The target was a helix-turn-helix DNA binding domain protein: MNDQDKQILALAGEQFKYSAAREAKARELFGLSGVRFWQEVNRILDTPAAHAHDPHTVTRLKRQRVQRHRPRVTSRML

The starting antibody Fv, numbered sequentially along each chain, was: VH: EVQLVESGAEVKKPGSSVKVSCKASGDSFSDTVYSWVRQAPGQGLEWMGGIIPVDDDANYAQKFQGRVTITADESTSTAYMELSSLRSEDTAVYYCARPDIGDGDGLYYGHELEVWGQGTTVTVSS VL: QSALTQPASVSGSLGQSVTISCTGSSSLNIDYKPVSWYQQHPGKAPNLMIYDDARLSGVSNRFSGSKSGNTASLTISGLQAEDEADYYCSSSKTTDIMVFGGGTKLTVL

In silico complex, binder last:
């Protein structure tokens, strides 16, 4: 992993209230569109080096990625 | 719901070009990836290339490099694929496809093709 | 000559299980990459079923994806007549480049 890859992974792992804010910061820091930013995150997540660098962030993001594709539970009132 | 509607069937002569359109509705057009996939009769799926409209960033499979051009028009929410120097082996159904962007982060901006057009039959015959 | 190799055909009897393999080549190692599975019935567009080991919404739990080393597997249990279709695996060769396997025709006996 190069230093930019580490910074991309760190930004993906930060908590943001709105996804647009993270994507705007990715554009500012890396010159990446939202689509390209998340494609780079996916590439990084699928490497052993990323897990070795930040196992907690990688594990959480991979779980979120899998959960996006799973059927939703019907109860969601708030 | 996202829907993709492709242009109608085409009959072409060898050596000519074809341009297939793919009109998107029901979601933001520019903030995703549009792929073009073809399937010759009785054959498998073949990824040709794709575009990220917001970046005007097109990429192509090596097999089609130099013959295919993929473009997008944000004002009409339409992606295009143009294949030049047509041969009889280019006879196929041409699909456009894209991810389905839901709520949340864009971890699904890979190449998962969740939404497909109906397909455009292109026949190349002399 | 796809970078992902699938058997051309597999068959299974109603109610049994079948497994479809998808193996990467020297130019595409899928061990650490997600592999997707598509189902295609005759005359219809492909339909994404599985992302890595996750089923998409509406996909029966009879379908499961797994991976061991450079080989991904789609297992269909409790075979039903409507499972007769063509099945394709896919993965990313690079960030920009997608690849499909050659496809597998499933026949339900």
């Amino acid at each position: 992993m190069n230093d930019q890859d580490k910074q991309i992974l760190a930004l993906a792992g930060e908590q943001f209230k709105y996804s647009a804010a993270r994507e705007a910061k990715a554009r500012e820091l890396f010159g990446l569109s939202g689509v390209r930013f998340w494609q780079e995150v996916n590439r990084i997540l699928d490497t052993p080096a990323a897990h070795a660098h930040d196992p907690h962030t990688v594990t959480r993001l991979k779980r979120q990625r899998v959960q996006r594709h799973r059927p939703r539970v019907t109860s969601r009132m708030l | 719901e996202v829907q993709l509607v492709e242009s109608g069937a085409e009959v072409k002569k060898p050596g000519s070009s074809v341009k297939v359109s793919c009109k998107a509705s029901g979601d933001s057009f520019s903030d995703t990836v549009y792929s073009w996939v073809r399937q010759a009769p009785g054959q498998g799926l073949e990824w040709m290339g794709g575009i990220i409209p917001v970046d005007d960033d097109a990429n192509y499979a090596q097999k089609f490099q130099g013959r295919v051009t993929i473009t997008a028009d944000e004002s009409t929410s339409t992606a295009y694929m143009e294949l030049s120097s047509l041969r009889s082996e280019d006879t196929a159904v041409y699909y456009c496809a894209r991810p389905d962007i839901g709520d949340g982060d864009g971890l699904y901006y890979g190449h998962e093709l969740e939404v497909w057009g109906q397909g455009t039959t292109v026949t190349v015959s002399s | 000559q796809s970078a992902l190799t699938q058997p051309a055909s597999v068959s299974g009897s109603l109610g049994q299980s079948v497994t479809i393999s998808c193996t990467g080549s020297s130019s595409l190692n899928i061990d650490y990459k997600p592999v997707s599975w598509y189902q295609q019935h005759p005359g219809k567009a492909p339909n994404l079923m599985i992302y890595d080991d996750a089923r998409l919404s509406g996909v029966s739990n009879r379908f499961s994806g797994s991976k061991s080393g450079n080989t991904a597997s789609l297992t269909i249990s409790g075979l039903q007549a409507e499972d007769e279709a063509d099945y394709y695996c896919s993965s990313s060769k690079t960030t920009d480049i997608m690849v499909f396997g050659g496809g597998t025709k499933l026949t339900v006996l």

Every structure here, and every gain, loss or tie in binding, was computed rather than measured.

## Mutant 1: heavy-chain D105F and G106Y

Let's start with heavy-chain D105F and G106Y in CDR-H3. Together they left predicted binding about the same. F105 still lay against target W38 but gave up the aspartate's salt bridge to target R22, while Y106 reached target R65. The pose shifted, with heavy-chain L107 losing its packing and Y108 gaining some, so the changes may have cancelled. The starting design remained the parent for the next mutant.

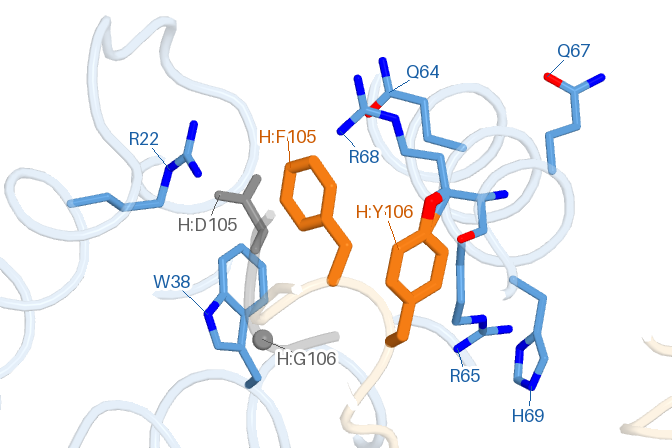
Heavy-chain D105F and G106Y near target R22, W38 and R65, with old side chains gray, new ones orange and target residues blue. In every panel, a dashed line is a polar contact in that particular model; a bond that most other predictions lack is treated as absent in the text.

## Mutant 2: heavy-chain E112R

After heavy-chain E112R in CDR-H3, the binder was predicted to hold on about as tightly as the parent. The glutamate had made no lasting contact. The arginine hydrogen-bonded to the backbone of target R65 but sat near target R68, where repulsion may have offset the gain. The parent stayed.

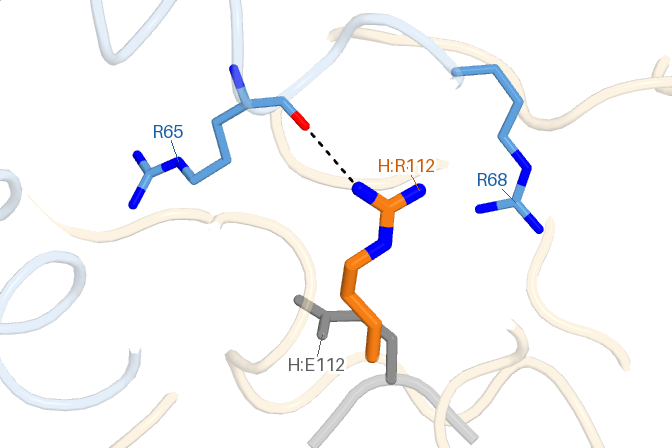
Heavy-chain E112R beside target R65 and R68.

## Mutant 3: light-chain S92R and T95A

Light-chain S92R and T95A in CDR-L3 yielded a binder predicted to grip more firmly than the parent. S92 had no steady partner, whereas R92 rested against target N42 and formed a salt bridge with target D46, despite the nearby positive charge of target R65. Position 95 traded target Q39 for R43. The new salt bridge was a plausible cause, though the swaps were not separated. Both were carried forward.

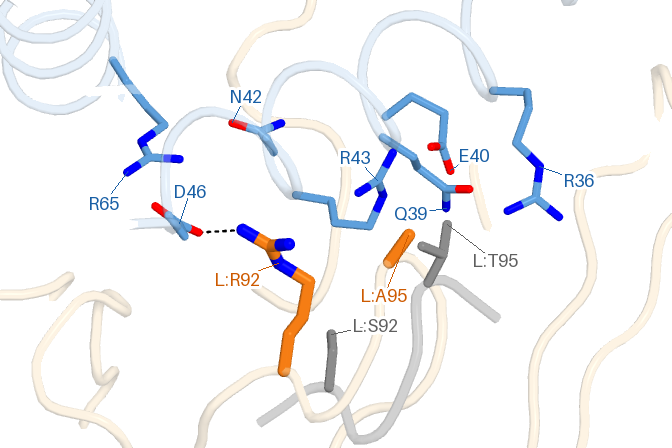
Light-chain S92R and T95A among target Q39, N42, R43, D46 and R65.

## Mutant 4: heavy-chain D55Q; light-chain P34D, L56M and S57L

When heavy-chain D55Q and light-chain P34D, L56M and S57L were introduced, predicted binding weakened. Q55 in CDR-H2 kept the hydrogen bond to target S33, and D34 in CDR-L1 turned packing against target R65 into a salt bridge. In CDR-L2, M56 and L57 newly reached target H69 and P71. However, heavy-chain D105 lost its bridge to target R22, and removing the proline may have loosened CDR-L1. The contacts offered no clear culprit, and the set was dropped.

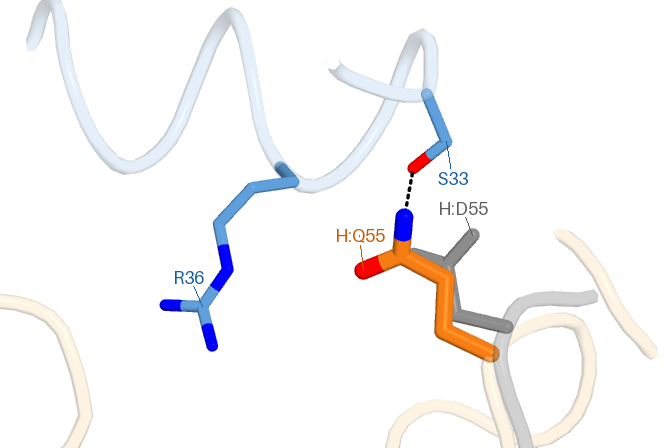
Heavy-chain D55Q near target S33 and R36.

## Mutant 5: heavy-chain D31S and Y109F; light-chain Y32R and A54H

With heavy-chain D31S and Y109F and light-chain Y32R and A54H, computed affinity slipped. F109 in CDR-H3 still covered target V35 and W38, but the backbone hydrogen bond to target N42 disappeared. The other swapped positions kept their target neighbours, V35, P48 and V66 respectively. The pose moved and light-chain A95 left target R43, so the cost may have come from how the antibody sat overall. None was kept.

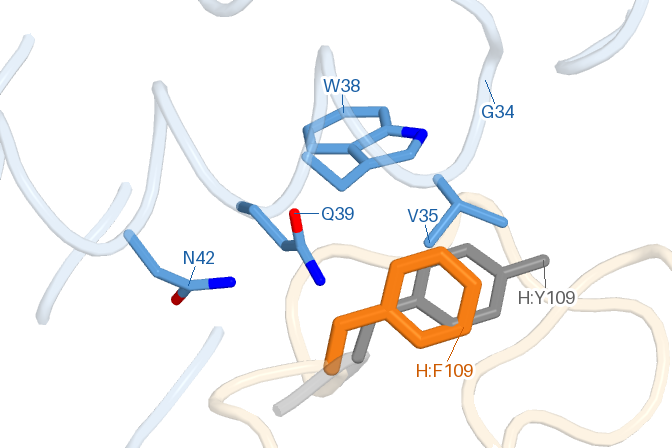
Heavy-chain Y109F beside target V35, W38 and N42.

## Mutant 6: heavy-chain E112R again

The heavy-chain E112R mutant was rebuilt from the current parent and was predicted to be the stronger binder. As before, an unengaged glutamate became an arginine that bonded to the backbone of target R65, close to target R68. Those contacts did not explain the different outcome, though the parent now carried light-chain R92 and A95, suggesting that background mattered. The swap was carried forward.

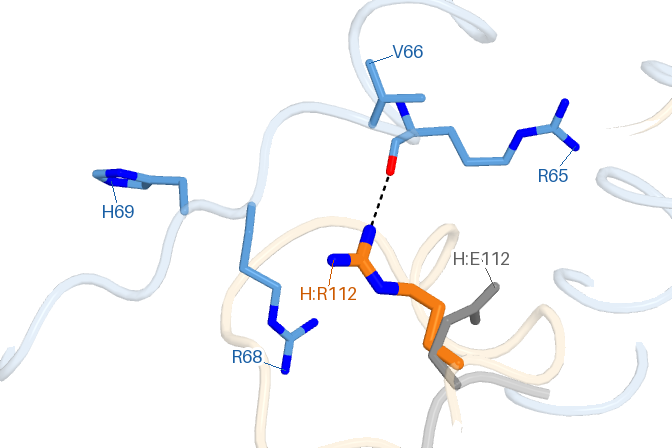
Heavy-chain E112R with target R65, V66, R68 and H69.

## Mutant 7: heavy-chain L107V and Y109R; light-chain Y32F and D96E

Consider heavy-chain L107V and Y109R with light-chain Y32F and D96E. Together they hurt predicted binding. In CDR-H3, the shorter V107 lost target Q64, and R109 left target V35 and W38 for a salt bridge with target E23. Light-chain F32 lost target T47, while light-chain E96 kept the bridge to target R36 but approached the like-charged target E40. Reduced packing probably outweighed the new charge pair, and the parent stood.

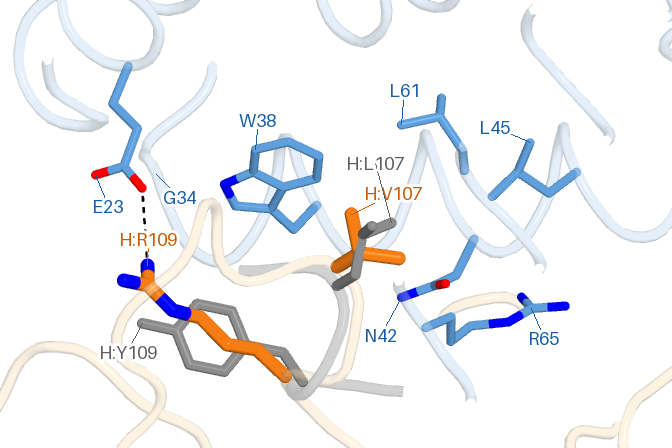
Heavy-chain L107V and Y109R near target E23, W38, N42 and R65.

## Mutant 8: heavy-chain I52A

After heavy-chain I52A in CDR-H2, the modelled binder held on more loosely than the parent. Alanine still touched target V35, and heavy-chain V54 joined it there, but a methyl group presumably buried that hydrophobic side chain less well than isoleucine had. I52 stayed.

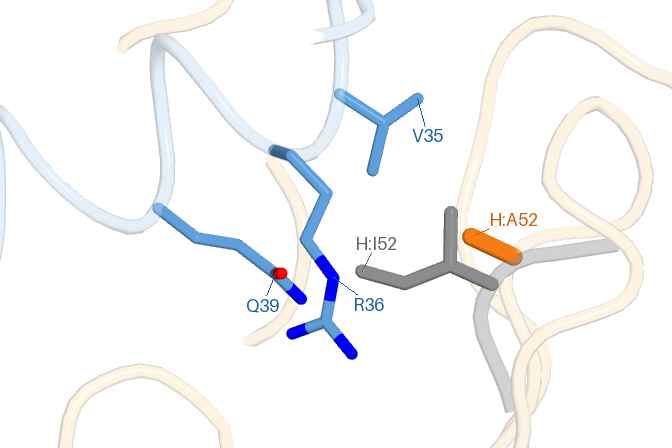
Heavy-chain I52A beside target V35, R36 and Q39.

## Mutant 9: heavy-chain L107F, H111F and E114D; light-chain S57F

Heavy-chain L107F, H111F and E114D with light-chain S57F gave a firmer predicted grip than the parent's. In CDR-H3, F107 kept the leucine's contacts with target W38, Q64 and R65 and its backbone hydrogen bond to target N42, perhaps filling the site more fully. Heavy-chain F111, like the histidine, only grazed target Q39. Heavy-chain D114 lost the salt bridge to target R68, and heavy-chain R112 lost its hydrogen bond. Light-chain F57 newly reached target R70 and M77. No swap could be credited alone, and all four entered the parent.

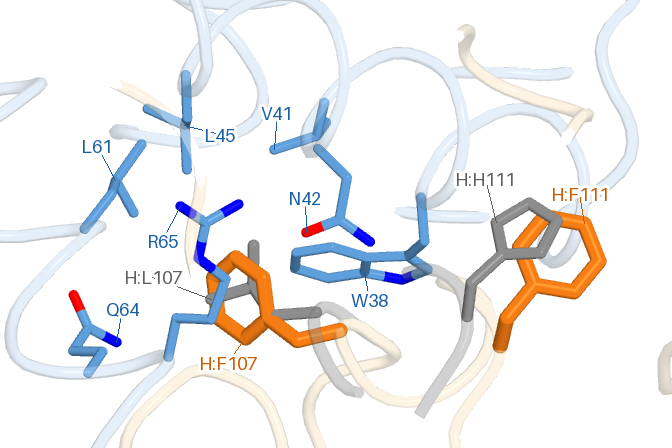
Heavy-chain L107F and H111F with target W38, N42, Q64 and R65.

## Mutant 10: light-chain R92Y

When light-chain R92Y was introduced, predicted binding weakened sharply. Tyrosine hydrogen-bonded to target D46 but supplied neither the salt bridge nor the packing against target N42. Light-chain K33 also came away from target D46, heavy-chain I101 left target R72, and heavy-chain Y109 lost its backbone bond to target Q39. Arginine's charge and shape probably both mattered, and it was retained.

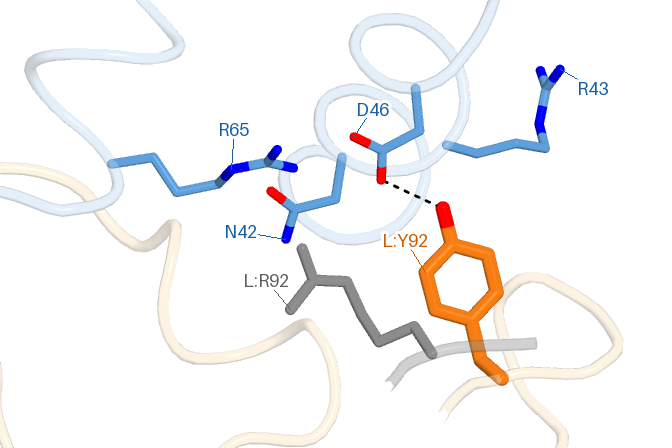
Light-chain R92Y near target N42, R43, D46 and R65.

## Mutant 11: heavy-chain V33A; light-chain R92K

Where heavy-chain V33A and light-chain R92K were made, computed affinity fell steeply. Lysine kept the salt bridge to target D46 but not the packing against target N42. In CDR-H1, alanine lost the valine's glancing contact with target V35 and Q39. The pose shifted, and the same surrounding contacts vanished as with R92Y. Charge alone may not have sufficed at position 92, although V33A could have shared the blame. Both were discarded.

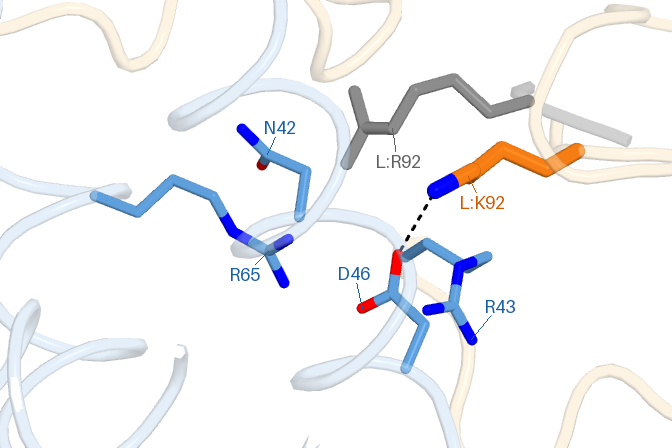
Light-chain R92K near target N42, R43, D46 and R65.

## Mutant 12: heavy-chain G110S

The heavy-chain G110S mutant, built from the same parent, was predicted to be much the weaker binder. Either residue only brushed target N42, yet the pose shifted. Within CDR-H3, D105 lost its bridge to target R22, F107 its backbone bond to target N42, and I101 its contact with target R72. The loop probably needed glycine's small size or backbone freedom. G110 stayed.

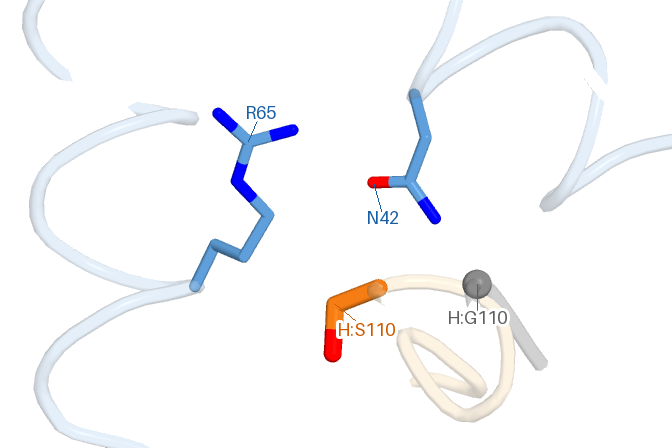
Heavy-chain G110S with target N42 and R65.

## Mutant 13: light-chain F57S

Now take light-chain F57S, a return to the starting residue. It made essentially no difference to predicted binding. Serine gave up target R70 and M77, while heavy-chain R112 picked up target H69. This suggested that the gain in mutant 9 had come mainly from its heavy-chain swaps. The parent kept F57.

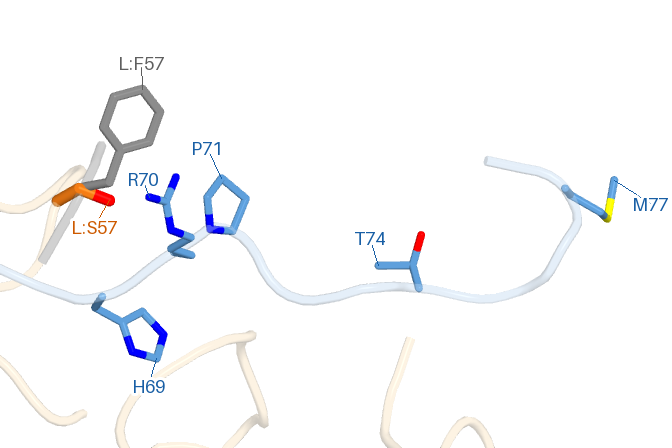
Light-chain F57S near target H69, R70 and M77.

## Mutant 14: heavy-chain N59Y

After heavy-chain N59Y in CDR-H2, the binder was expected to hold on more loosely than the parent. Both side chains merely skimmed target R36, so local contacts did not explain the loss. The effect may have been indirect, since heavy-chain Y109 lost its backbone bond to target Q39 and light-chain F57 left target R70. The swap was dropped.

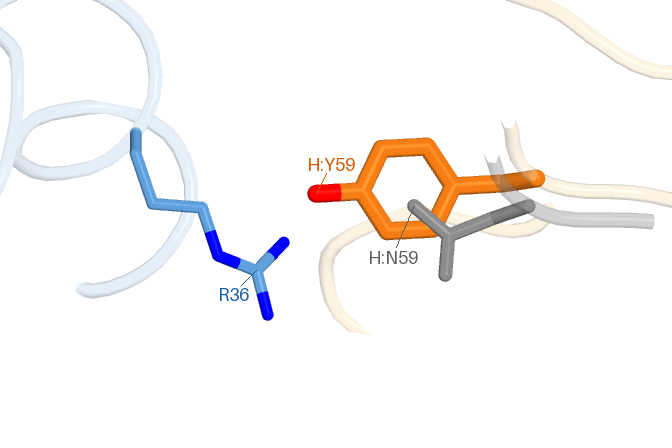
Heavy-chain N59Y beside target R36.

## Mutant 15: light-chain F57V

Light-chain F57V yielded a binder predicted to grip about as firmly as the parent. Valine gave up target M77, lay along target R68, H69 and R70, and made a main-chain hydrogen bond with the backbone of H69. As with serine, changing the contacts with this target loop seemed to count for little. The parent was unchanged.

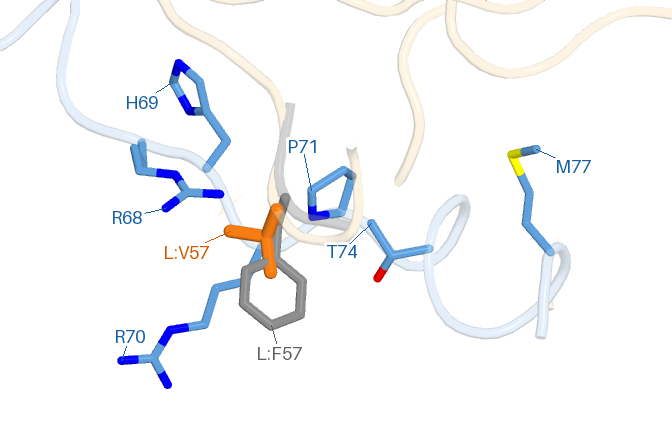
Light-chain F57V with target R68, H69, R70 and M77.

## Mutant 16: heavy-chain D105N and G110L

When heavy-chain D105N and G110L were introduced, predicted binding was greatly weakened. The neutral N105 lost target R22 and W38, L110 pressed against target Q39, and the pose shifted. Heavy-chain F107 lost its backbone bond to target N42, and heavy-chain Y109 came off target W38. Because mutant 1 had tolerated losing D105 and G110S alone had been costly, replacing the glycine was the likelier cause. Neither swap was kept.

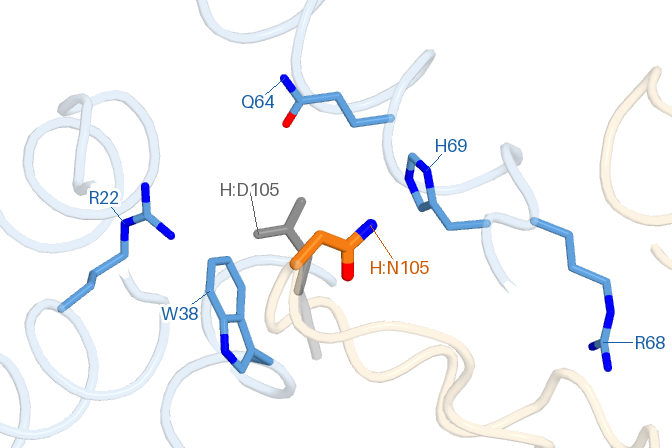
Heavy-chain D105N near target R22, W38 and H69.

## The final design

The best design was mutant 9, with a confidently modelled interface and far better predicted binding than the start. It carried heavy-chain L107F, H111F, E112R and E114D and light-chain S57F, S92R and T95A.

Its sequence was: VH: EVQLVESGAEVKKPGSSVKVSCKASGDSFSDTVYSWVRQAPGQGLEWMGGIIPVDDDANYAQKFQGRVTITADESTSTAYMELSSLRSEDTAVYYCARPDIGDGDGFYYGFRLDVWGQGTTVTVSS VL: QSALTQPASVSGSLGQSVTISCTGSSSLNIDYKPVSWYQQHPGKAPNLMIYDDARLFGVSNRFSGSKSGNTASLTISGLQAEDEADYYCSSRKTADIMVFGGGTKLTVL

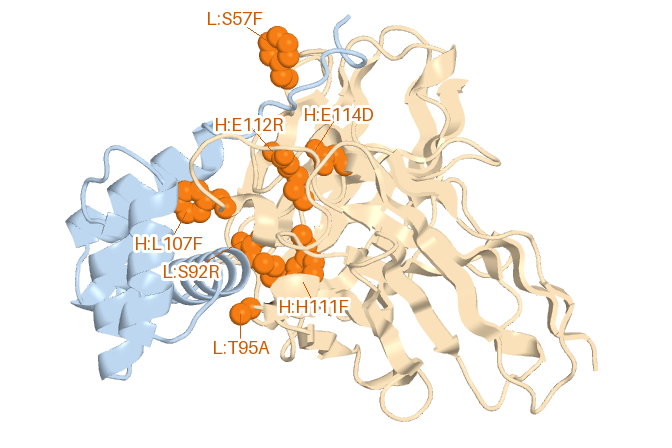
The final complex, with the target pale blue, the binder pale orange and side chains that differ from the start as orange spheres.

## What this target wanted

The predictions favored substantial hydrophobic side chains over the target helix bearing V35 and W38. Heavy-chain I52 and Y109 covered target V35, while heavy-chain F107 and Y109 covered target W38 and bonded through their backbones to target N42 and Q39. Of these binder positions, only 52 was tested alone.

They also favored arginine at light-chain 92, where it could both pair with target D46 and lie against target N42, and glycine at heavy-chain 110, apparently to preserve the shape of CDR-H3. Acidic side chains met the target's arginines: heavy-chain D57 and light-chain D96 at R36, heavy-chain D103 at R68, and heavy-chain D105 at R22. Yet mutants that gained a salt bridge did not reliably improve, and arginine at heavy-chain 112 helped in only one background. Light-chain 57 accepted phenylalanine, serine or valine.

The predictions argued most strongly against replacing light-chain R92 or giving heavy-chain 110 a side chain. They also disfavored trimming heavy-chain I52, putting tyrosine at heavy-chain 59, and combinations that traded packing on target V35 and W38 for a new charge pair.